# Shaping a minibinder against L-carnitine dehydrogenase

The starting design is an 82-residue minibinder that lays its first strand alongside a strand near the N-terminus of its target, L-carnitine dehydrogenase from Gammaproteobacteria.

Target sequence: MNLPTYQTTVHPDWVDYNGHLRDAFYLLPCSYATDALMDVLGLGEQGRAATGHTLYTLEAHLNYLAEAKLGQVLEVRTQLLAHDRKRLHILHGLYRRDDDTLLAASEQMLINIDTASGRSAPFHPDVEARIAELAAEQAGLEPLPYHGRTIGLPVR

Starting binder: QKRIAFIQFLLEGFPDSLMVRIEQEDVDDLYNALKKKFGVKSAAEVGLVFQNSKNFEELKKVLEEILKDFPGAELSVRPYRR

Modelled complex:
């Protein structure tokens, strides 16, 4: 609810010869949505300089649900599923803004990194306080059902 | 409580983009102002005006002028491609 949104229009560089968004470029708007999340957490450019921290993506799992086409407006809505002292478990919903169609869901694990050491580190206290506020604002929200999935052929 | 939206306007063939940071509740009003300015009927058409433009600085000035009506909104130039 109070997590940031990210919007952009499907760019000509992102589509195939039929004008359809290519699979790799479903993730790019989600990556920019993570930058937006970092900004509101106090890990924008100034916050990264002040804390010496940044977020790295450890893993991502995408579910592709519908096509997007050149010129459509995409909106990424981010959910915070869980966190610990140094990690964020998030879910991006990628929507077509005009009709609110869910196009894809990207489940990700992010980790806080101390840039000087190159090692993971606990969140700076100011950042952790903002994460806690966002987590409280997410309480009671039903997450999109596209998390915790594994890739495999159906059994039986 | 403030929810923030980030809107990235991309221009074809330019290495930079125009990023608007604005309160979520103002997003529709921003698109309405841009639709009126460009004489178009949808947010998708607004995005296409930016993509098809050959004048980055003109569009930047349009956004600067419009954002005067949105206190707290910020415009930045962001790299898109290098």
């Amino acid at each position: 609810m109070n997590l940031p949104t990210y919007q952009t229009t499907v760019h000509p560089d992102w589509v195939d010869y039929n004008g359809h968004l290519r699979d790799a470029f479903y993730l790019l708007p989600c990556s920019y949505a993570t930058d937006a999340l970092m900004d509101v957490l106090g890990l924008g450019e100034q916050g990264r300089a002040a804390t010496g921290h940044t977020l790295y993506t450890l893993e991502a799992h995408l579910n592709y649900l519908a096509e997007a086409k050149l010129g459509q407006v995409l909106e990424v809505r981010t959910q915070l599923l869980a966190h610990d002292r140094k990690r964020l478990h998030i879910l991006h919903g990628l929507y077509r803004r005009d009709d609110d169609t869910l196009l894809a869901a990207s489940e990700q694990m992010l980790i806080n990194i101390d840039t000087a050491s190159g090692r993971s580190a606990p969140f700076h206290p100011d950042v952790e306080a903002r994460i806690a506020e966002l987590a409280a604002e997410q309480a009671g929200l039903e997450p999109l059902p596209y998390h915790g999935r594994t890739i495999g052929l159906p059994v039986r | 409580q403030k929810r923030i939206a980030f809107i990235q306007f991309l221009l074809e063939g330019f290495p930079d983009s125009l990023m608007v940071r604005i309160e979520q509740e103002d997003v529709d009003d921003l698109y309405n102002a841009l639709k009126k300015k460009f004489g178009v009927k949808s947010a998708a058409e607004v995005g296409l005006v930016f993509q098809n433009s050959k004048n980055f600085e003109e569009l930047k000035k349009v956004l600067e002028e419009i954002l005067k009506d949105f206190p707290g909104a910020e415009l930045s130039v962001r790299p898109y491609r290098r």

Binder Ile4, Phe6 and Gln8 form backbone hydrogen bonds with target Thr5 and Gln7, and the Phe6 ring lies among target Pro4, Tyr6, Ala36 and Asp39. The binder's helices reach target Gly71 and Arg97, while its loops meet target His11 and Trp14.

All structures and effects described here are computed, and none has been confirmed by experiment. Each variant is made from the current lead, the best design so far, and compared with it. Residues belong to the binder unless marked as the target's.

## The strands and the second helix

The first variant, S76D, is predicted to bind about as well as the start and is not kept. Neither serine nor aspartate engages the target from this third-strand position. Arg78 replaces Arg21 as the salt-bridge partner of target Asp39, apparently at no cost.

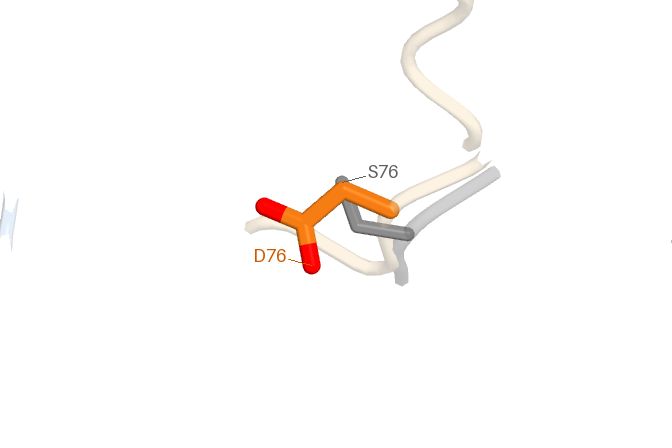
S76D is shown with the old side chain gray and the new one orange; target residues, blue in close-ups, are too distant to appear here. Here and below, any dashes link polar atoms that lie close in one sampled model; the text follows the consensus of the predictions, so the two can differ.

Pairing F6S with A43L makes predicted binding far worse. Ser6 preserves the backbone pairing but gives up the ring's contacts, and the Ile4 bond to target Thr5 disappears. Leu43 gains contact with target Val73. Lost aromatic packing is a likely cause, though the mutations are not separated.

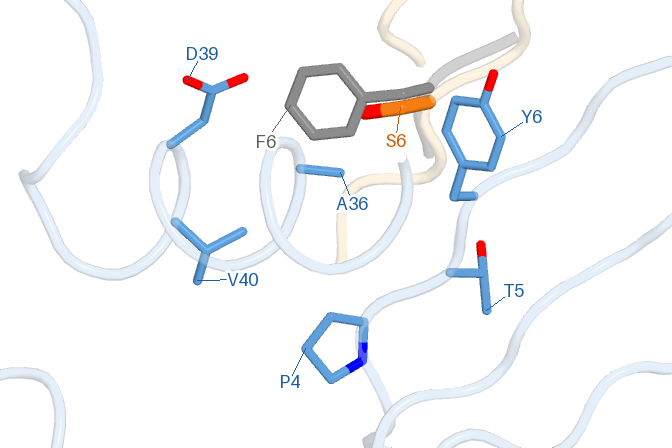
F6S is shown with target Pro4, Tyr6, Ala36 and Asp39.

A variant with Q1K, F6A, Y80I and R81K is predicted to bind worse. Of the ring's partners, Ala6 reaches only target Pro4. Ile80 loses the tyrosine's contacts with target His11 and Trp14, Lys81 drops the salt bridge to target Asp13, and Lys1 makes no lasting contact. Several of these losses could contribute.

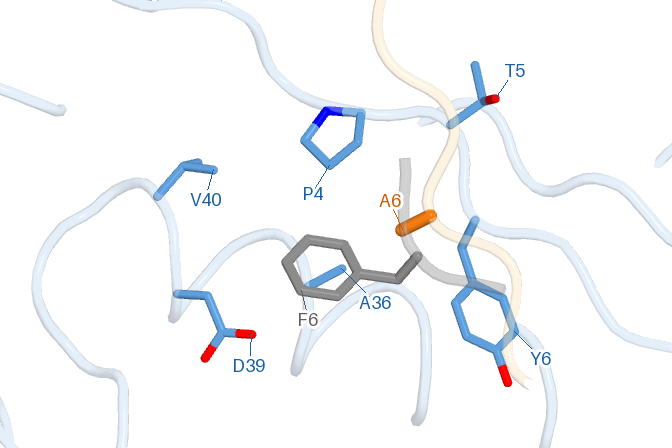
F6A appears beside target Pro4, Tyr6 and Ala36.

With A44E alone, the design is predicted to bind better and becomes the current lead. Alanine only grazes the target, whereas glutamate extends from the second helix to lie against target Gly71 and Gln72. No salt bridge appears, so the benefit may come from added reach with a tip that tolerates water.

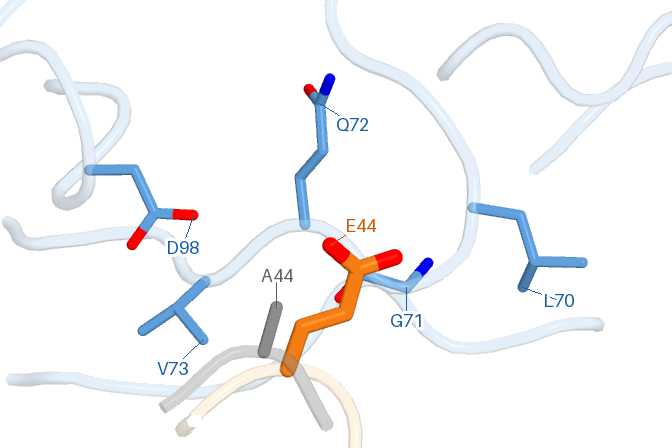
A44E is shown with target Gly71, Gln72 and Val73.

Combining I4Y and E44L gives far worse predicted binding. Tyr4 retains the backbone bond to target Thr5, and Leu44 still meets target Gly71 and Gln72. Gln51 loses its bond to the backbone of target Thr9, but the contacts hardly explain so large a decline.

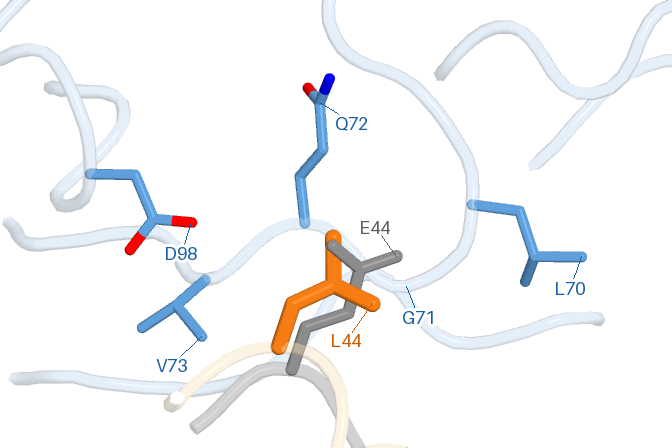
E44L appears with target Gly71, Gln72 and Val73.

The variant carrying A5M, F6L, D28R and E44N is predicted to bind far worse. The Leu6 side chain keeps only target Ala36 as a partner, and Arg28 abolishes the salt bridge with target Arg97. Met5 gains contact with target Thr5 and Gln7, and Asn44 hydrogen-bonds to target Val73 and Asp98, but these additions apparently cannot offset the lost packing and charge pairing.

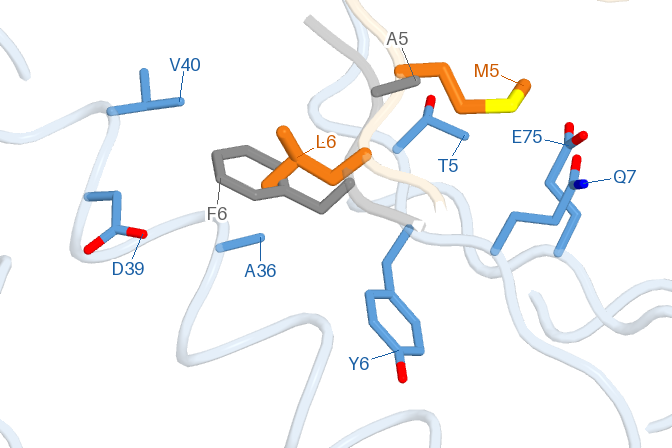
F6L and A5M are shown with target Thr5, Tyr6, Gln7 and Ala36.

Together, R21Y and A43H make predicted binding worse. Tyr21 surrenders the salt bridge to target Asp39, while His43 only skims target Val73 and Asp98. Arg78 takes over the bridge, as it does harmlessly with S76D, so the contacts leave the cause unclear.

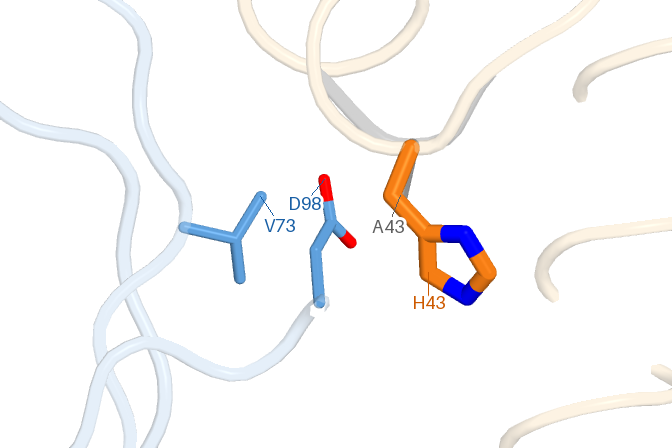
A43H appears near target Val73 and Asp98.

With F6W, V27Q, Q51F and Y80V, the design is predicted to bind far worse. Trp6 keeps the same partners as phenylalanine, and Gln27 adds hydrogen bonds to target Gln7 and Arg97. However, Phe51 trades bonds to the backbone of target Thr9 and Val10 for contact with target His11 and Pro12, and Val80 cannot bond to target Trp14. Those losses, or the bulk of tryptophan, may be responsible.

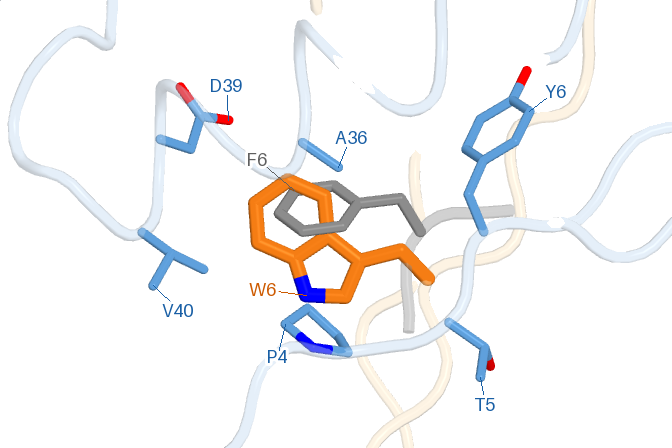
F6W is shown among target Pro4, Tyr6, Ala36 and Asp39.

The pair F6M and Q51N is predicted to bind worse. Met6 reaches target Tyr6 and Ala36 but misses target Pro4 and Asp39, suggesting that a flexible chain covers this patch less well than a flat ring. The shorter Asn51 meets target Pro12 but lacks the glutamine's hydrogen bonds.

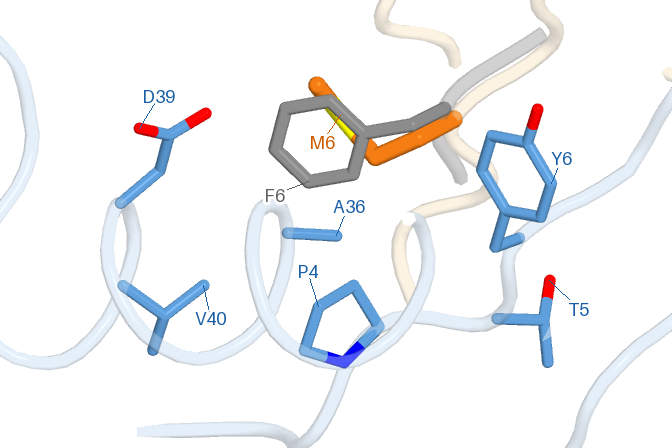
F6M appears with target Pro4, Tyr6, Ala36 and Asp39.

## The helical face

Introducing F14S and A43E yields a variant predicted to bind better, and both mutations pass into the current lead. Position 14 stays clear of the target, while Glu43 rests against target Arg97 and forms a salt bridge with it. Gln24 also gains a hydrogen bond to target Glu75. The new charge pair is the most evident explanation, although neither mutation is tested alone.

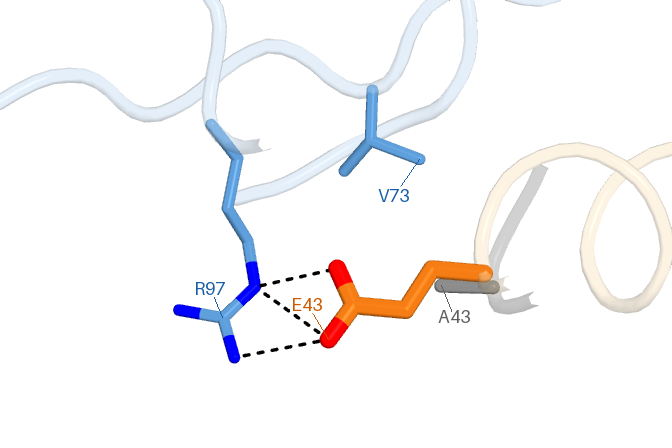
A43E is shown with target Val73 and Arg97.

Q24E leaves predicted binding essentially unchanged, so the current lead stands. Glu24 keeps the hydrogen bond to target Thr5, but places a negative charge beside target Glu75, formerly a bonding partner. A bond gained between Tyr31 and target Gln7 may compensate.

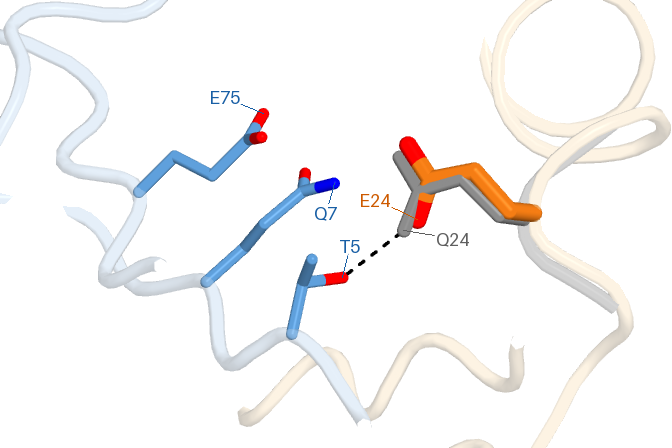
Q24E appears with target Thr5, Gln7 and Glu75.

The variant with V27N and Y31W is predicted to bind worse. Both new side chains hydrogen-bond to target Gln7, which their predecessors only brush, and Trp31 leans on target Val73. Meanwhile, Gln24 loses its packing against target Thr5 and its bond to target Glu75. The new contacts may come at the expense of the neighbouring fit.

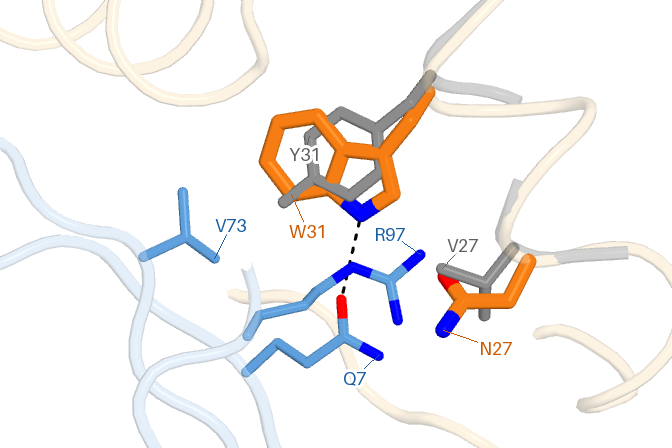
Y31W and V27N are shown with target Gln7, Val73 and Arg97.

When I22L, Q24E, Q51N and Y80I are combined, the design is predicted to bind better and becomes the current lead. Asn51 bonds to the backbone of target Val10 and sits against target His11 and Pro12, while the Leu11 backbone gains a bond to target His11. Leu22 makes no lasting target contact, Glu24 behaves as before, and Ile80 gives up the bond to target Trp14.

A closer fit around target His11 is plausible, but no single mutation can take the credit. Q51N and Y80I each appeared earlier alongside a Phe6 replacement, which hints that the lost ring contributed to those setbacks.

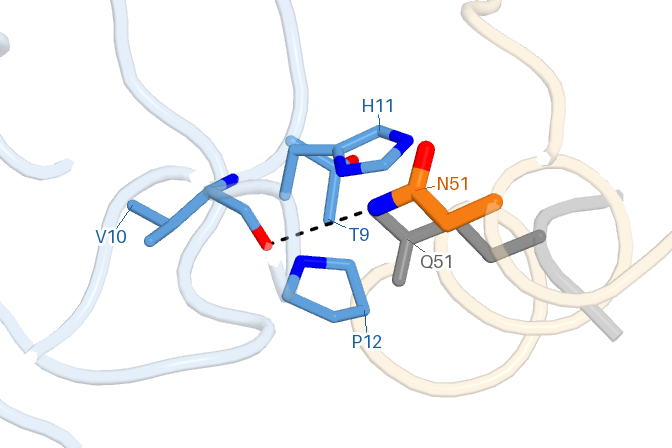
Q51N appears with target Thr9, Val10, His11 and Pro12.

## The N-terminal segment and its neighbours

K2R is predicted to bind about equally well and is not carried forward. Lysine and arginine carry the same charge, and each makes only glancing contact with target Asn2.

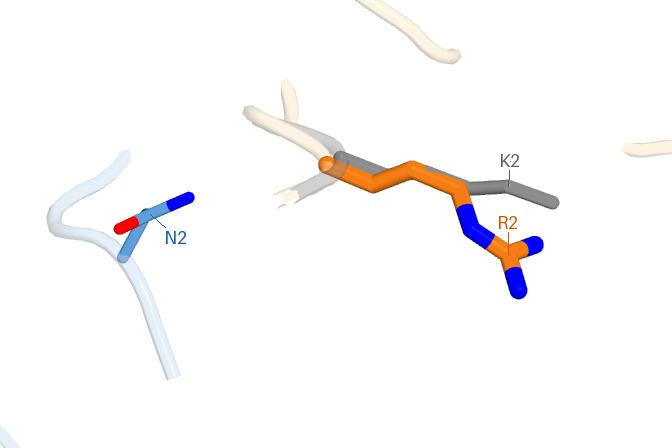
K2R is shown beside target Asn2.

With I7E and R78H, predicted binding is far worse. In the current lead, Ile7 lies against target Gln7 and Arg78 pairs with target Asp39. The variant cannot be placed reliably on the target, so its contacts are unknown. Adding a charge to the pairing strand and removing the arginine could each be disruptive.

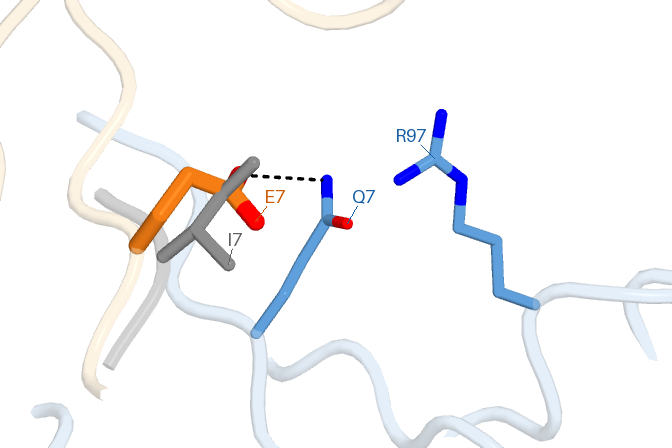
I7E appears with target Gln7 and Arg97.

On its own, Q8Y is predicted to bind far worse. Tyr8 keeps the backbone bonds and still touches target Tyr6, but loses the glutamine's side-chain hydrogen bond to it. Phe6 also loses contact with that target residue, and Tyr31 no longer bonds to target Gln7. A slim amide seems to fit where a bulky ring disturbs its neighbours.

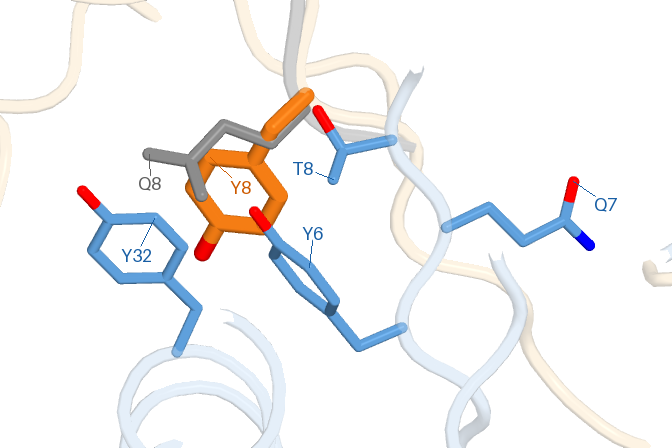
Q8Y is shown with target Tyr6, Gln7, Thr8 and Tyr32.

Pairing A5L with E44W gives far worse predicted binding. Leu5 presses against target Thr5 and Gln7, and Trp44 retains contact with target Gly71. Elsewhere, Phe6 parts from target Tyr6, Glu24 loses its bond to target Thr5, and Glu43 approaches the like charge of target Asp98. The added bulk may push the binder out of its preferred position.

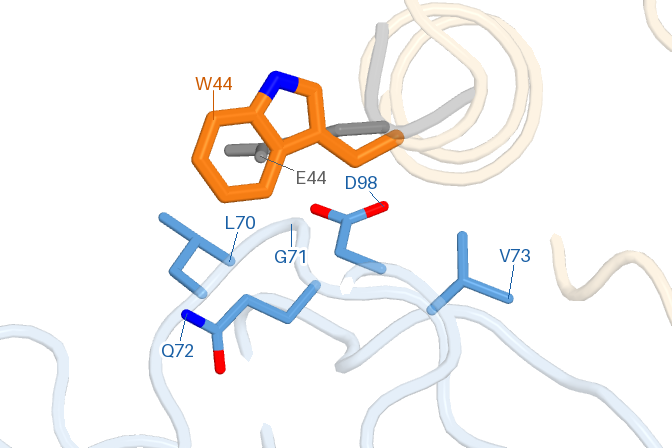
E44W appears with target Gly71, Gln72, Val73 and Asp98.

## The interface as a whole

The best design overall carries F14S, I22L, Q24E, A43E, A44E, Q51N and Y80I, and is predicted to bind far better than the start.

Final binder: QKRIAFIQFLLEGSPDSLMVRLEEEDVDDLYNALKKKFGVKSEEEVGLVFNNSKNFEELKKVLEEILKDFPGAELSVRPIRR

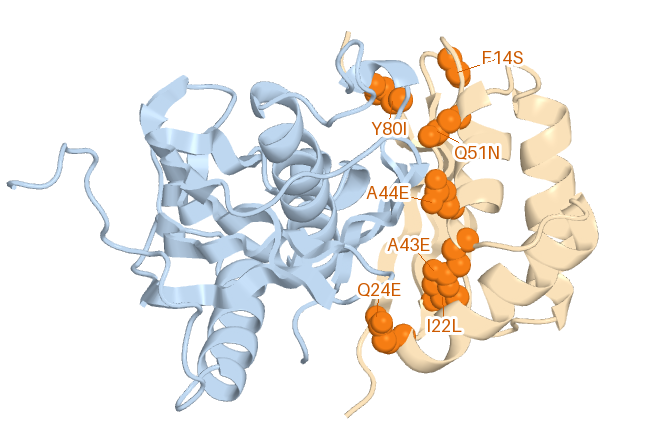
The final complex is shown with the target pale blue, the binder pale orange and the side chains that differ from the start as orange spheres.

The predictions favor a binder that pairs its backbone with target Thr5 and Gln7 through positions 4, 6 and 8. Along that strand, they favor phenylalanine at 6, spanning the patch around target Tyr6 and Ala36, and glutamine at 8, bonding to target Tyr6. Every Phe6 replacement fares worse, though always in company with other mutations.

Around the strand, the favored design places acidic residues at 28 and 43 to meet target Arg97, glutamate at 44 against target Gly71, and an amide at 51 to bond to the backbone of target Val10. An arginine at either 21 or 78 serves target Asp39.

The changes to avoid, on these predictions, are a bulky ring at 8 and replacement of Phe6. Combined mutations also cast doubt on larger residues at 5, a charge at 7 and hydrophobic side chains at 44. Extra contacts appear to be worth little when they unsettle the paired strand and its side chains.